Improving a minibinder against a bacterial thioredoxin family protein

The target is a thioredoxin family protein from a Saprospiraceae bacterium, and the sequence used may cover just one domain of it.

Target sequence: MKYFLQSLMLFSLLITSCNKDSNADLAANSSLKNINSLSEYNTNIADGVSMLFFHATWCPKCAAQRPAIEGLLGDSSLGEVFFGQVDYEKVTDVVQTAKVQGFPTIVFYKNGTEAARFSGQGHSKEKIKDQLLDLME

At one end of the site, the target's W58, P60 and K61 surround C59 of its thioredoxin-like motif. At the other lie the helical residues Y88, E89, T92, V95 and Q96, with a loop carrying Q101 and F103 nearby. The binder, 68 residues long, meets this surface with its second and third helices.

Starting binder sequence: SKKLRAEYNRIKSLLKQNPGISDDFRFHLKMNKNMIEDFDEDGGSEADEEMILKGLQRLRKQVQKALQ

Predicted starting complex, target first:
Amino acid sequence: MKYFLQSLMLFSLLITSCNKDSNADLAANSSLKNINSLSEYNTNIADGVSMLFFHATWCPKCAAQRPAIEGLLGDSSLGEVFFGQVDYEKVTDVVQTAKVQGFPTIVFYKNGTEAARFSGQGHSKEKIKDQLLDLME
Amino acid sequence: SKKLRAEYNRIKSLLKQNPGISDDFRFHLKMNKNMIEDFDEDGGSEADEEMILKGLQRLRKQVQKALQ
């Protein structure tokens, strides 16, 4: 019996060159906590170490940066870190309060105070992890 | 990019013609302008251009709806 799954896997390899995953698709499947209000923003950054990924769903550089962030979510050394994302179109007031002027932007907080930010794409998983570990000390 | 600039200018004209519209739309257009400039500087792909264009078209539709 011919298995459709084998044919589908082969065709998937042939068609993967058509499009890379959009940031919208990646954001929808993310385990990053969605920040949906200014109250939620303030609550989640208030204590401990947190990291917020500010993005726009149509942003190609956001799609490029996201894998490094997603790769950290299973890291047991970062278990006490709050990992969230902020969709610019849904929560404009949070973007304005954080003074984010471009996407992607990663903002790091310790006990409610911004401790660092990385603008643009190309920040490695290791660089981001090192920043978080420094703040956890 | 001609496509991105054309759509940006279309939205800019709509906002200029309607000065009483919400300042949120001007903020959104500024963010899209930054995205277009980054795209032009980096020499992005056709797929990246289409993604940014969809974002601009979404903004234009939101502005047009607010003007109804």

Every structure and outcome here comes from computation, and none has been tested by experiment. Each variant is built from the incumbent, the best design so far, and compared with it. Changed positions are always the binder's.

1. The first change is I to Y at position 52, in the third helix, where isoleucine rests against the target's P60. Predicted affinity increases. The tyrosine reaches the target's W58 as well as P60, and its flat ring may fit those rings better than branched isoleucine does. Other contacts shift too, with the binder's D24 meeting the target's T92, so the cause is uncertain. Y52 is carried forward.

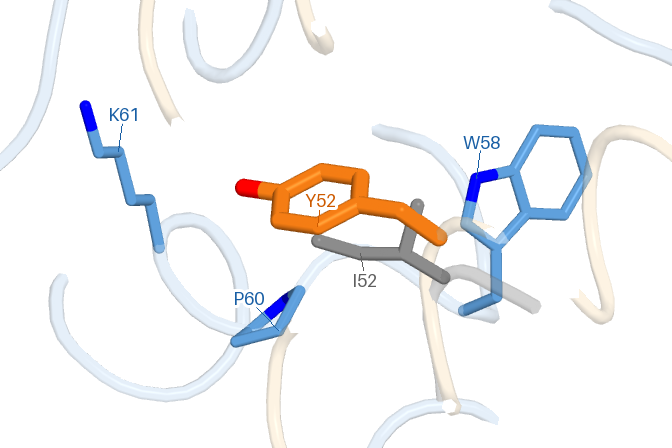
I to Y at position 52 beside the target's W58, P60 and K61, with the old side chain gray, the new one orange and target residues blue. The close-ups each come from a single predicted structure, whose polar contacts are dashed; the text counts only contacts that most of the models share.

2. This variant combines D to N at position 24 with F to H at position 27, both in the second helix. The aspartate touches the target's T92, and the phenylalanine covers its T92, V95 and Q96. The variant ranks far lower, and its placement on the target is uncertain. Polar histidine may be a poor partner for V95, but the change at position 24 could also be responsible.

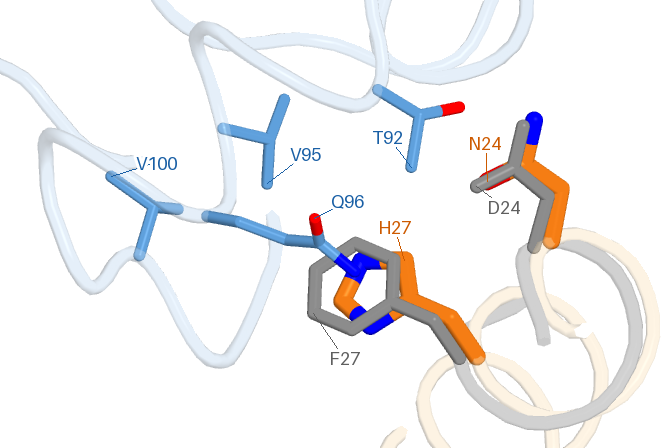
F to H at position 27 and D to N at position 24, with the target's T92, V95, Q96 and V100.

3. Next comes Y to M at position 52, replacing the ring that lies against the target's W58 and P60. The result is a predicted loss. Methionine touches the same residues, and the binder's D48 even gains a salt bridge to the target's K20, while its D24 leaves the target's T92. The contacts give no clear explanation, and tyrosine stays.

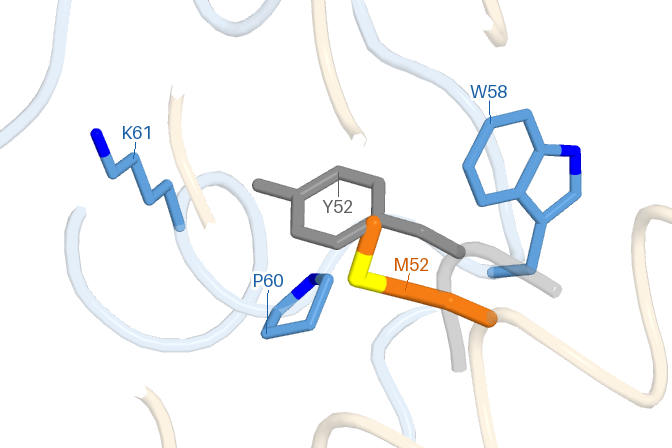
Y to M at position 52, with the target's W58, P60 and K61.

4. F to V at position 27 is paired with R to M at position 58. The phenylalanine sits on the target's T92, V95 and Q96, while the arginine, in the third helix, forms a salt bridge with the target's E89. Predicted binding is weaker, and no reliable binding arrangement emerges. Valine may be too short for its patch, and methionine has no charge to offer E89, but their effects cannot be separated.

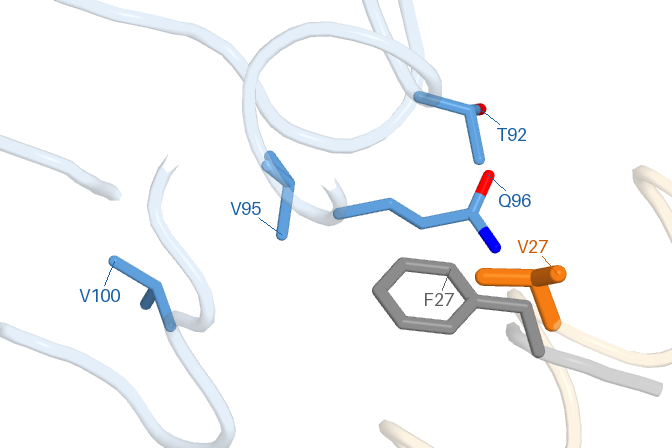
F to V at position 27, with the target's T92, V95, Q96 and V100.

5. The changes are N to M at position 32, D to N at position 38, G to A at position 55 and R to V at position 58. On the target, the asparagine touches W58 and hydrogen-bonds to Y88, the aspartate grazes K61, the glycine grazes W58, and the arginine pairs with E89. This variant comes out behind in the prediction, with its position on the target unresolved. Removing the arginine's charge is a plausible cause, though any of the changes could contribute.

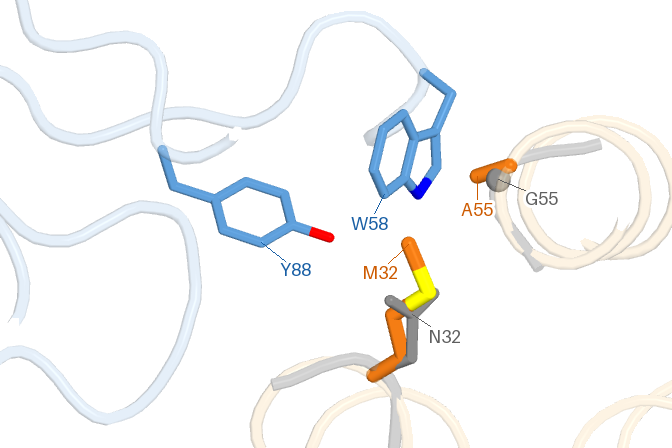
N to M at position 32 and G to A at position 55, laid onto the earlier design's pose, with the target's W58 and Y88.

6. This variant carries M to E at position 35, D to E at position 40, M to F at position 51 and Y to L at position 52. The binder's M35 touches the target's W58 and F103, its M51 and Y52 share the target's W58 and P60, and its D40 has no lasting partner. Predicted affinity decreases, and the modelled complex is too uncertain to read. A charge at position 35 would probably be costly among aromatic rings, although nothing isolates that change.

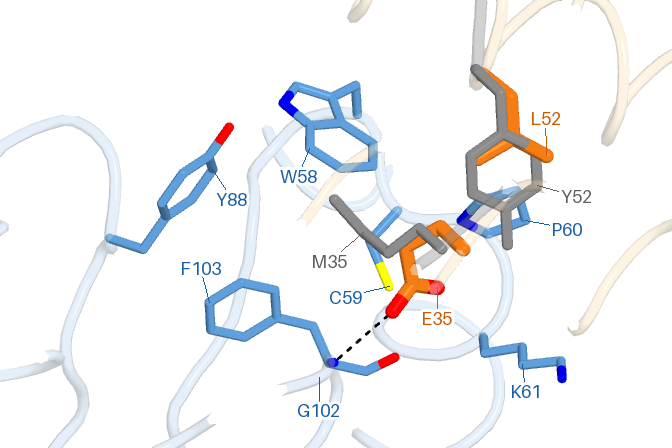
M to E at position 35 and Y to L at position 52, with target residues including W58, P60, Y88 and F103.

7. The single change is S to D at position 45, a loop residue with no steady hold on the target. The variant ranks higher. Aspartate makes no steady contact either, but the binder's M35 now touches the target's A56 and Y88. The effect may be indirect, since an aspartate just ahead of a helix can stabilize its first turn. D45 joins the incumbent.

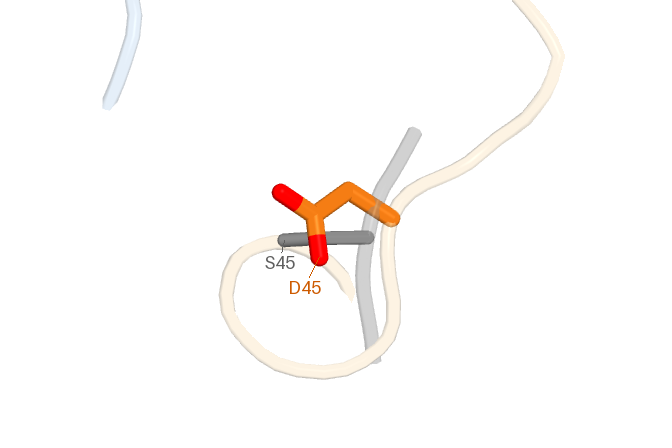
S to D at position 45, with no target residue close enough to draw.

8. H to D at position 28 replaces a second-helix histidine that lies against the target's Y88 and E89 and hydrogen-bonds to its T92. A large predicted loss follows, and the binder can no longer be placed with confidence. With these neighbors, the shorter, negative side chain may give up the histidine's contacts while being repelled by E89. The incumbent stands.

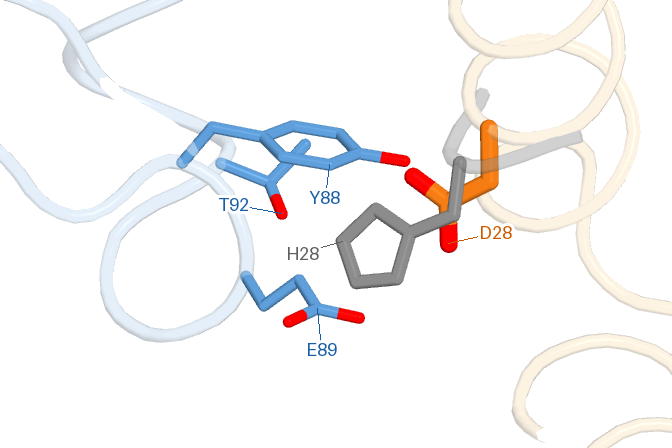
H to D at position 28, with the target's Y88, E89 and T92.

9. M to I at position 31 comes with Q to R at position 62. The methionine nestles among the target's Y88, Q101 and F103, and the glutamine only brushes the target's E89. Together they give a predicted gain. Isoleucine keeps the same partners, arginine forms a salt bridge with E89, and the binder's H28 gains a hydrogen bond to the backbone of the target's Y88. Either the charge pair or a more rigid hydrophobic fit could explain the gain. Both changes are kept.

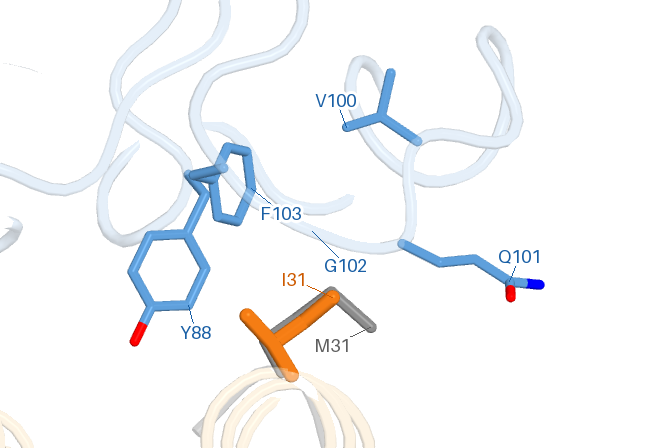
M to I at position 31, with the target's Y88, V100, Q101, G102 and F103.

10. The changes are F to L at position 27, H to D at position 28, N to M at position 32 and A to G at position 66. On the target, the phenylalanine covers T92, V95 and Q96, the histidine engages Y88, E89 and T92, and the asparagine touches W58 and hydrogen-bonds to Y88. The alanine has no regular contact. Predicted binding is much stronger, and this becomes the incumbent. Leucine retains V95 and Q96, aspartate hydrogen-bonds to Y88, methionine lies against W58, and glycine stays free of the target. The binder's K30 also meets the target's Q101. The same aspartate fared very badly in variant 8, so its effect appears to depend on its surroundings, which now include the binder's R62 pairing with E89. No single change can take the credit.

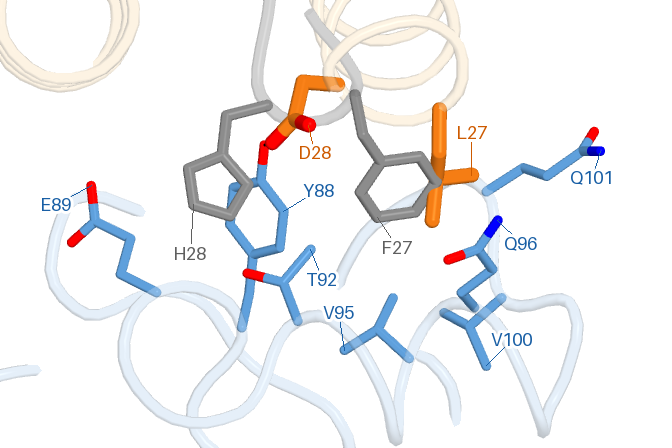
F to L at position 27 and H to D at position 28, with target residues including Y88, E89, T92, V95 and Q96.

11. This variant combines I to K at position 31, D to E at position 42, M to S at position 51 and Y to E at position 52. The isoleucine sits among the target's Y88, Q101 and F103, the aspartate pairs with its K61, and the methionine and tyrosine cover its W58 and P60. The design falls far behind in the prediction and lacks a trustworthy docked structure. Placing charges against largely nonpolar surfaces at positions 31 and 52 is a likely, though unproven, cause.

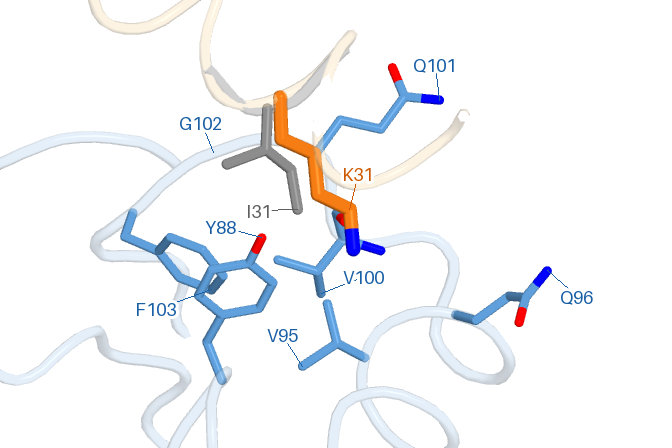
I to K at position 31, laid onto the earlier design's pose, with target residues including Y88, Q101 and F103.

12. Y to L at position 52 is now made alone, at the contact with the target's W58 and P60. Predicted affinity decreases sharply. Leucine still touches both, but farther away the binder's D28 no longer nestles against the target's Y88, and its K30 leaves the target's Q101. Leucine may shift how the binder sits, and hydrophobicity alone is evidently not enough here.

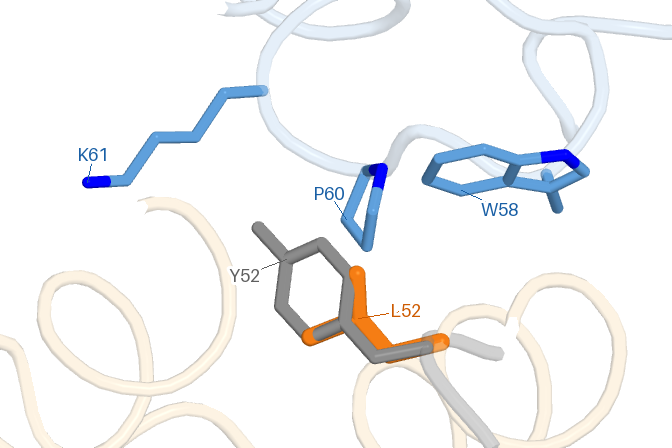
Y to L at position 52, with the target's W58, P60 and K61.

13. M to S at position 51 shortens the neighboring side chain, which also lies on the target's W58 and P60. The prediction is essentially unchanged. Serine keeps P60 and gives up W58, suggesting that this methionine's contact with the tryptophan adds little. The incumbent retains M51.

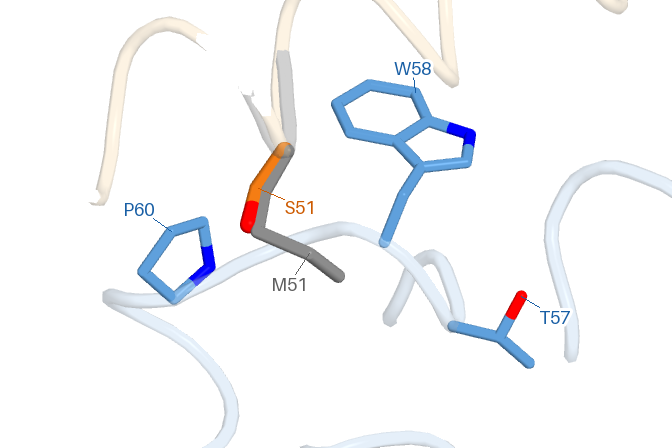
M to S at position 51, with the target's T57, W58 and P60.

14. Y to Q at position 52 puts a flexible amide in place of the ring that meets the target's W58 and P60. The variant ranks lower. Glutamine touches only W58, the binder's M51 slips off P60, and its R62 loses the salt bridge to the target's E89. As with leucine, the cost may come from disturbances elsewhere in the interface.

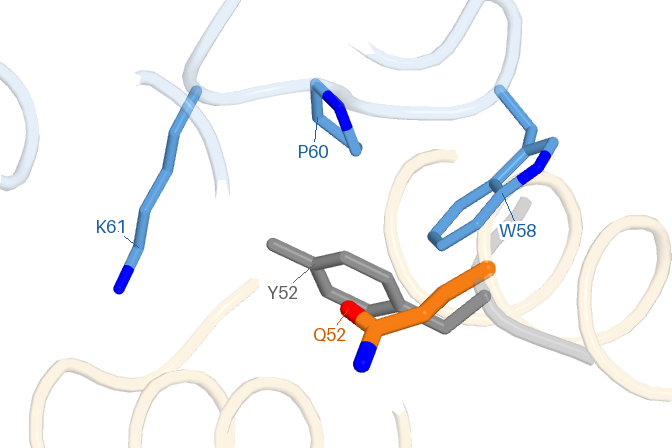
Y to Q at position 52, with the target's W58, P60 and K61.

15. I to L at position 31 accompanies N to K at position 34. The isoleucine contacts the target's Y88, Q101 and F103, and the asparagine hydrogen-bonds to the backbone of Q101. Predicted binding is much weaker. Leucine no longer reaches F103, lysine merely skims Q101, and the binder's K30 loses Q101 too. A backbone hydrogen bond demands precise geometry, which a long lysine may not supply, but the leucine's shape could matter as well.

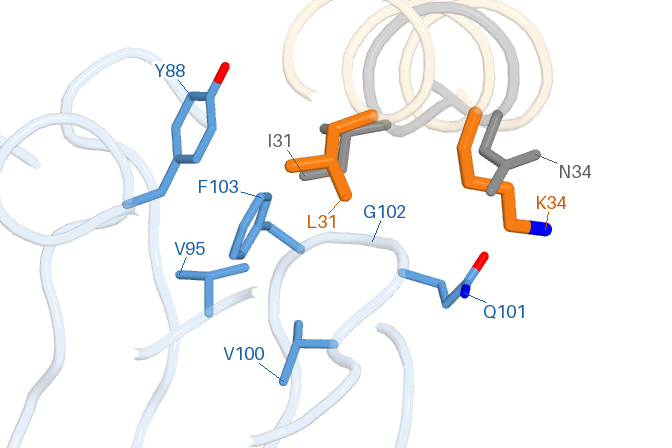
I to L at position 31 and N to K at position 34, with target residues including Y88, Q101 and F103.

16. Y to S at position 52 leaves a small hydroxyl side chain where the ring meets the target's W58 and P60. The variant ranks about level with the incumbent, which stays. Serine hardly reaches either residue, while the binder's R58 gains a hydrogen bond to the target's T57. The ring therefore seems dispensable. Perhaps a small residue avoids the awkward fit of medium-sized ones, though the contacts do not settle this.

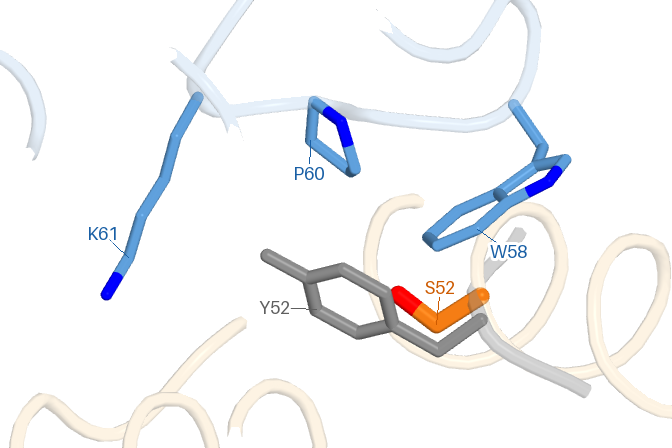
Y to S at position 52, with the target's W58, P60 and K61.

17. R to Y at position 58 replaces an arginine that forms a salt bridge with the target's E89. The predicted loss is large, and no dependable model of the complex results. Tyrosine cannot form that charge pair. Variants 4 and 5 also removed this arginine and fell behind, and this isolated change supports the inference that its positive charge matters.

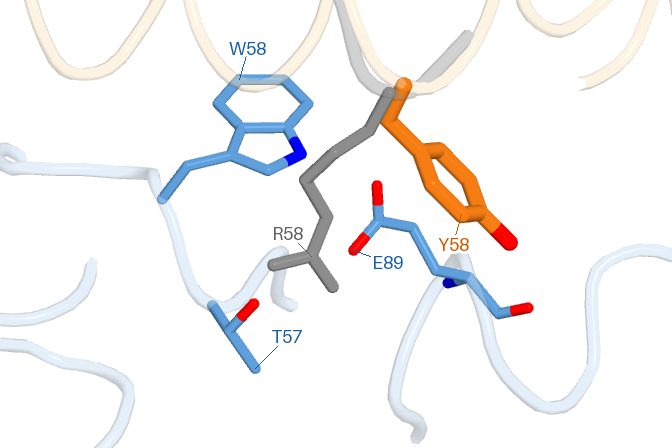
R to Y at position 58, laid onto the earlier design's pose, with the target's T57, W58 and E89.

The best design overall is variant 10, which ranks far higher than the start and has a confidently predicted interface. Its accumulated changes are L27, D28, I31, M32, D45, Y52, R62 and G66.

Final binder sequence: SKKLRAEYNRIKSLLKQNPGISDDFRLDLKIMKNMIEDFDEDGGDEADEEMYLKGLQRLRKRVQKGLQ

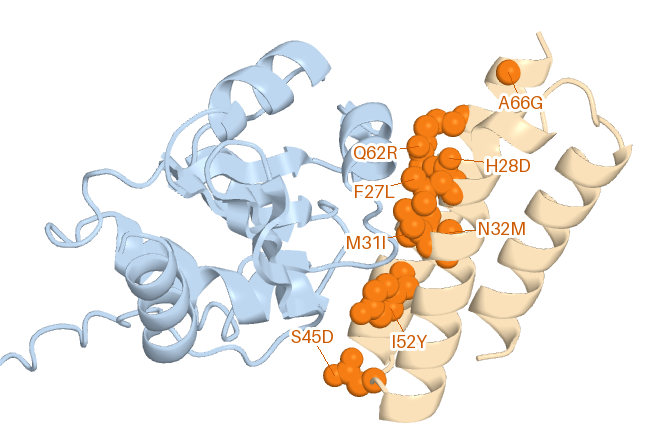
The final complex, with the target pale blue, the binder pale orange and the side chains that differ from the start as orange spheres.

The predictions favor a hydrophobic center on the binder's second helix: L27 against the target's V95 and Q96, I31 among its Y88, Q101 and F103, and M32 and M35 on its W58. Polar contacts border that center. The binder's N34 hydrogen-bonds to the backbone of the target's Q101, and its R58 and R62 pair with the target's E89, with R58 the most directly supported. The binder's D42 and D48 meet the target's K61 and K20, although neither is tested alone.

Facing the target's W58 and P60, the predictions favor tyrosine at binder position 52, with serine about equal, and position 51 also tolerates serine. Aspartate is preferred to serine in the loop at position 45. Aspartate at position 28, bonded to the target's Y88, is favored only together with the other changes in the final design. The predictions argue against removing the arginine at position 58 and against leucine, methionine or glutamine at position 52. On the weaker evidence of combined changes, they also discourage charges at positions 31 and 35, histidine or valine at position 27, and lysine at position 34.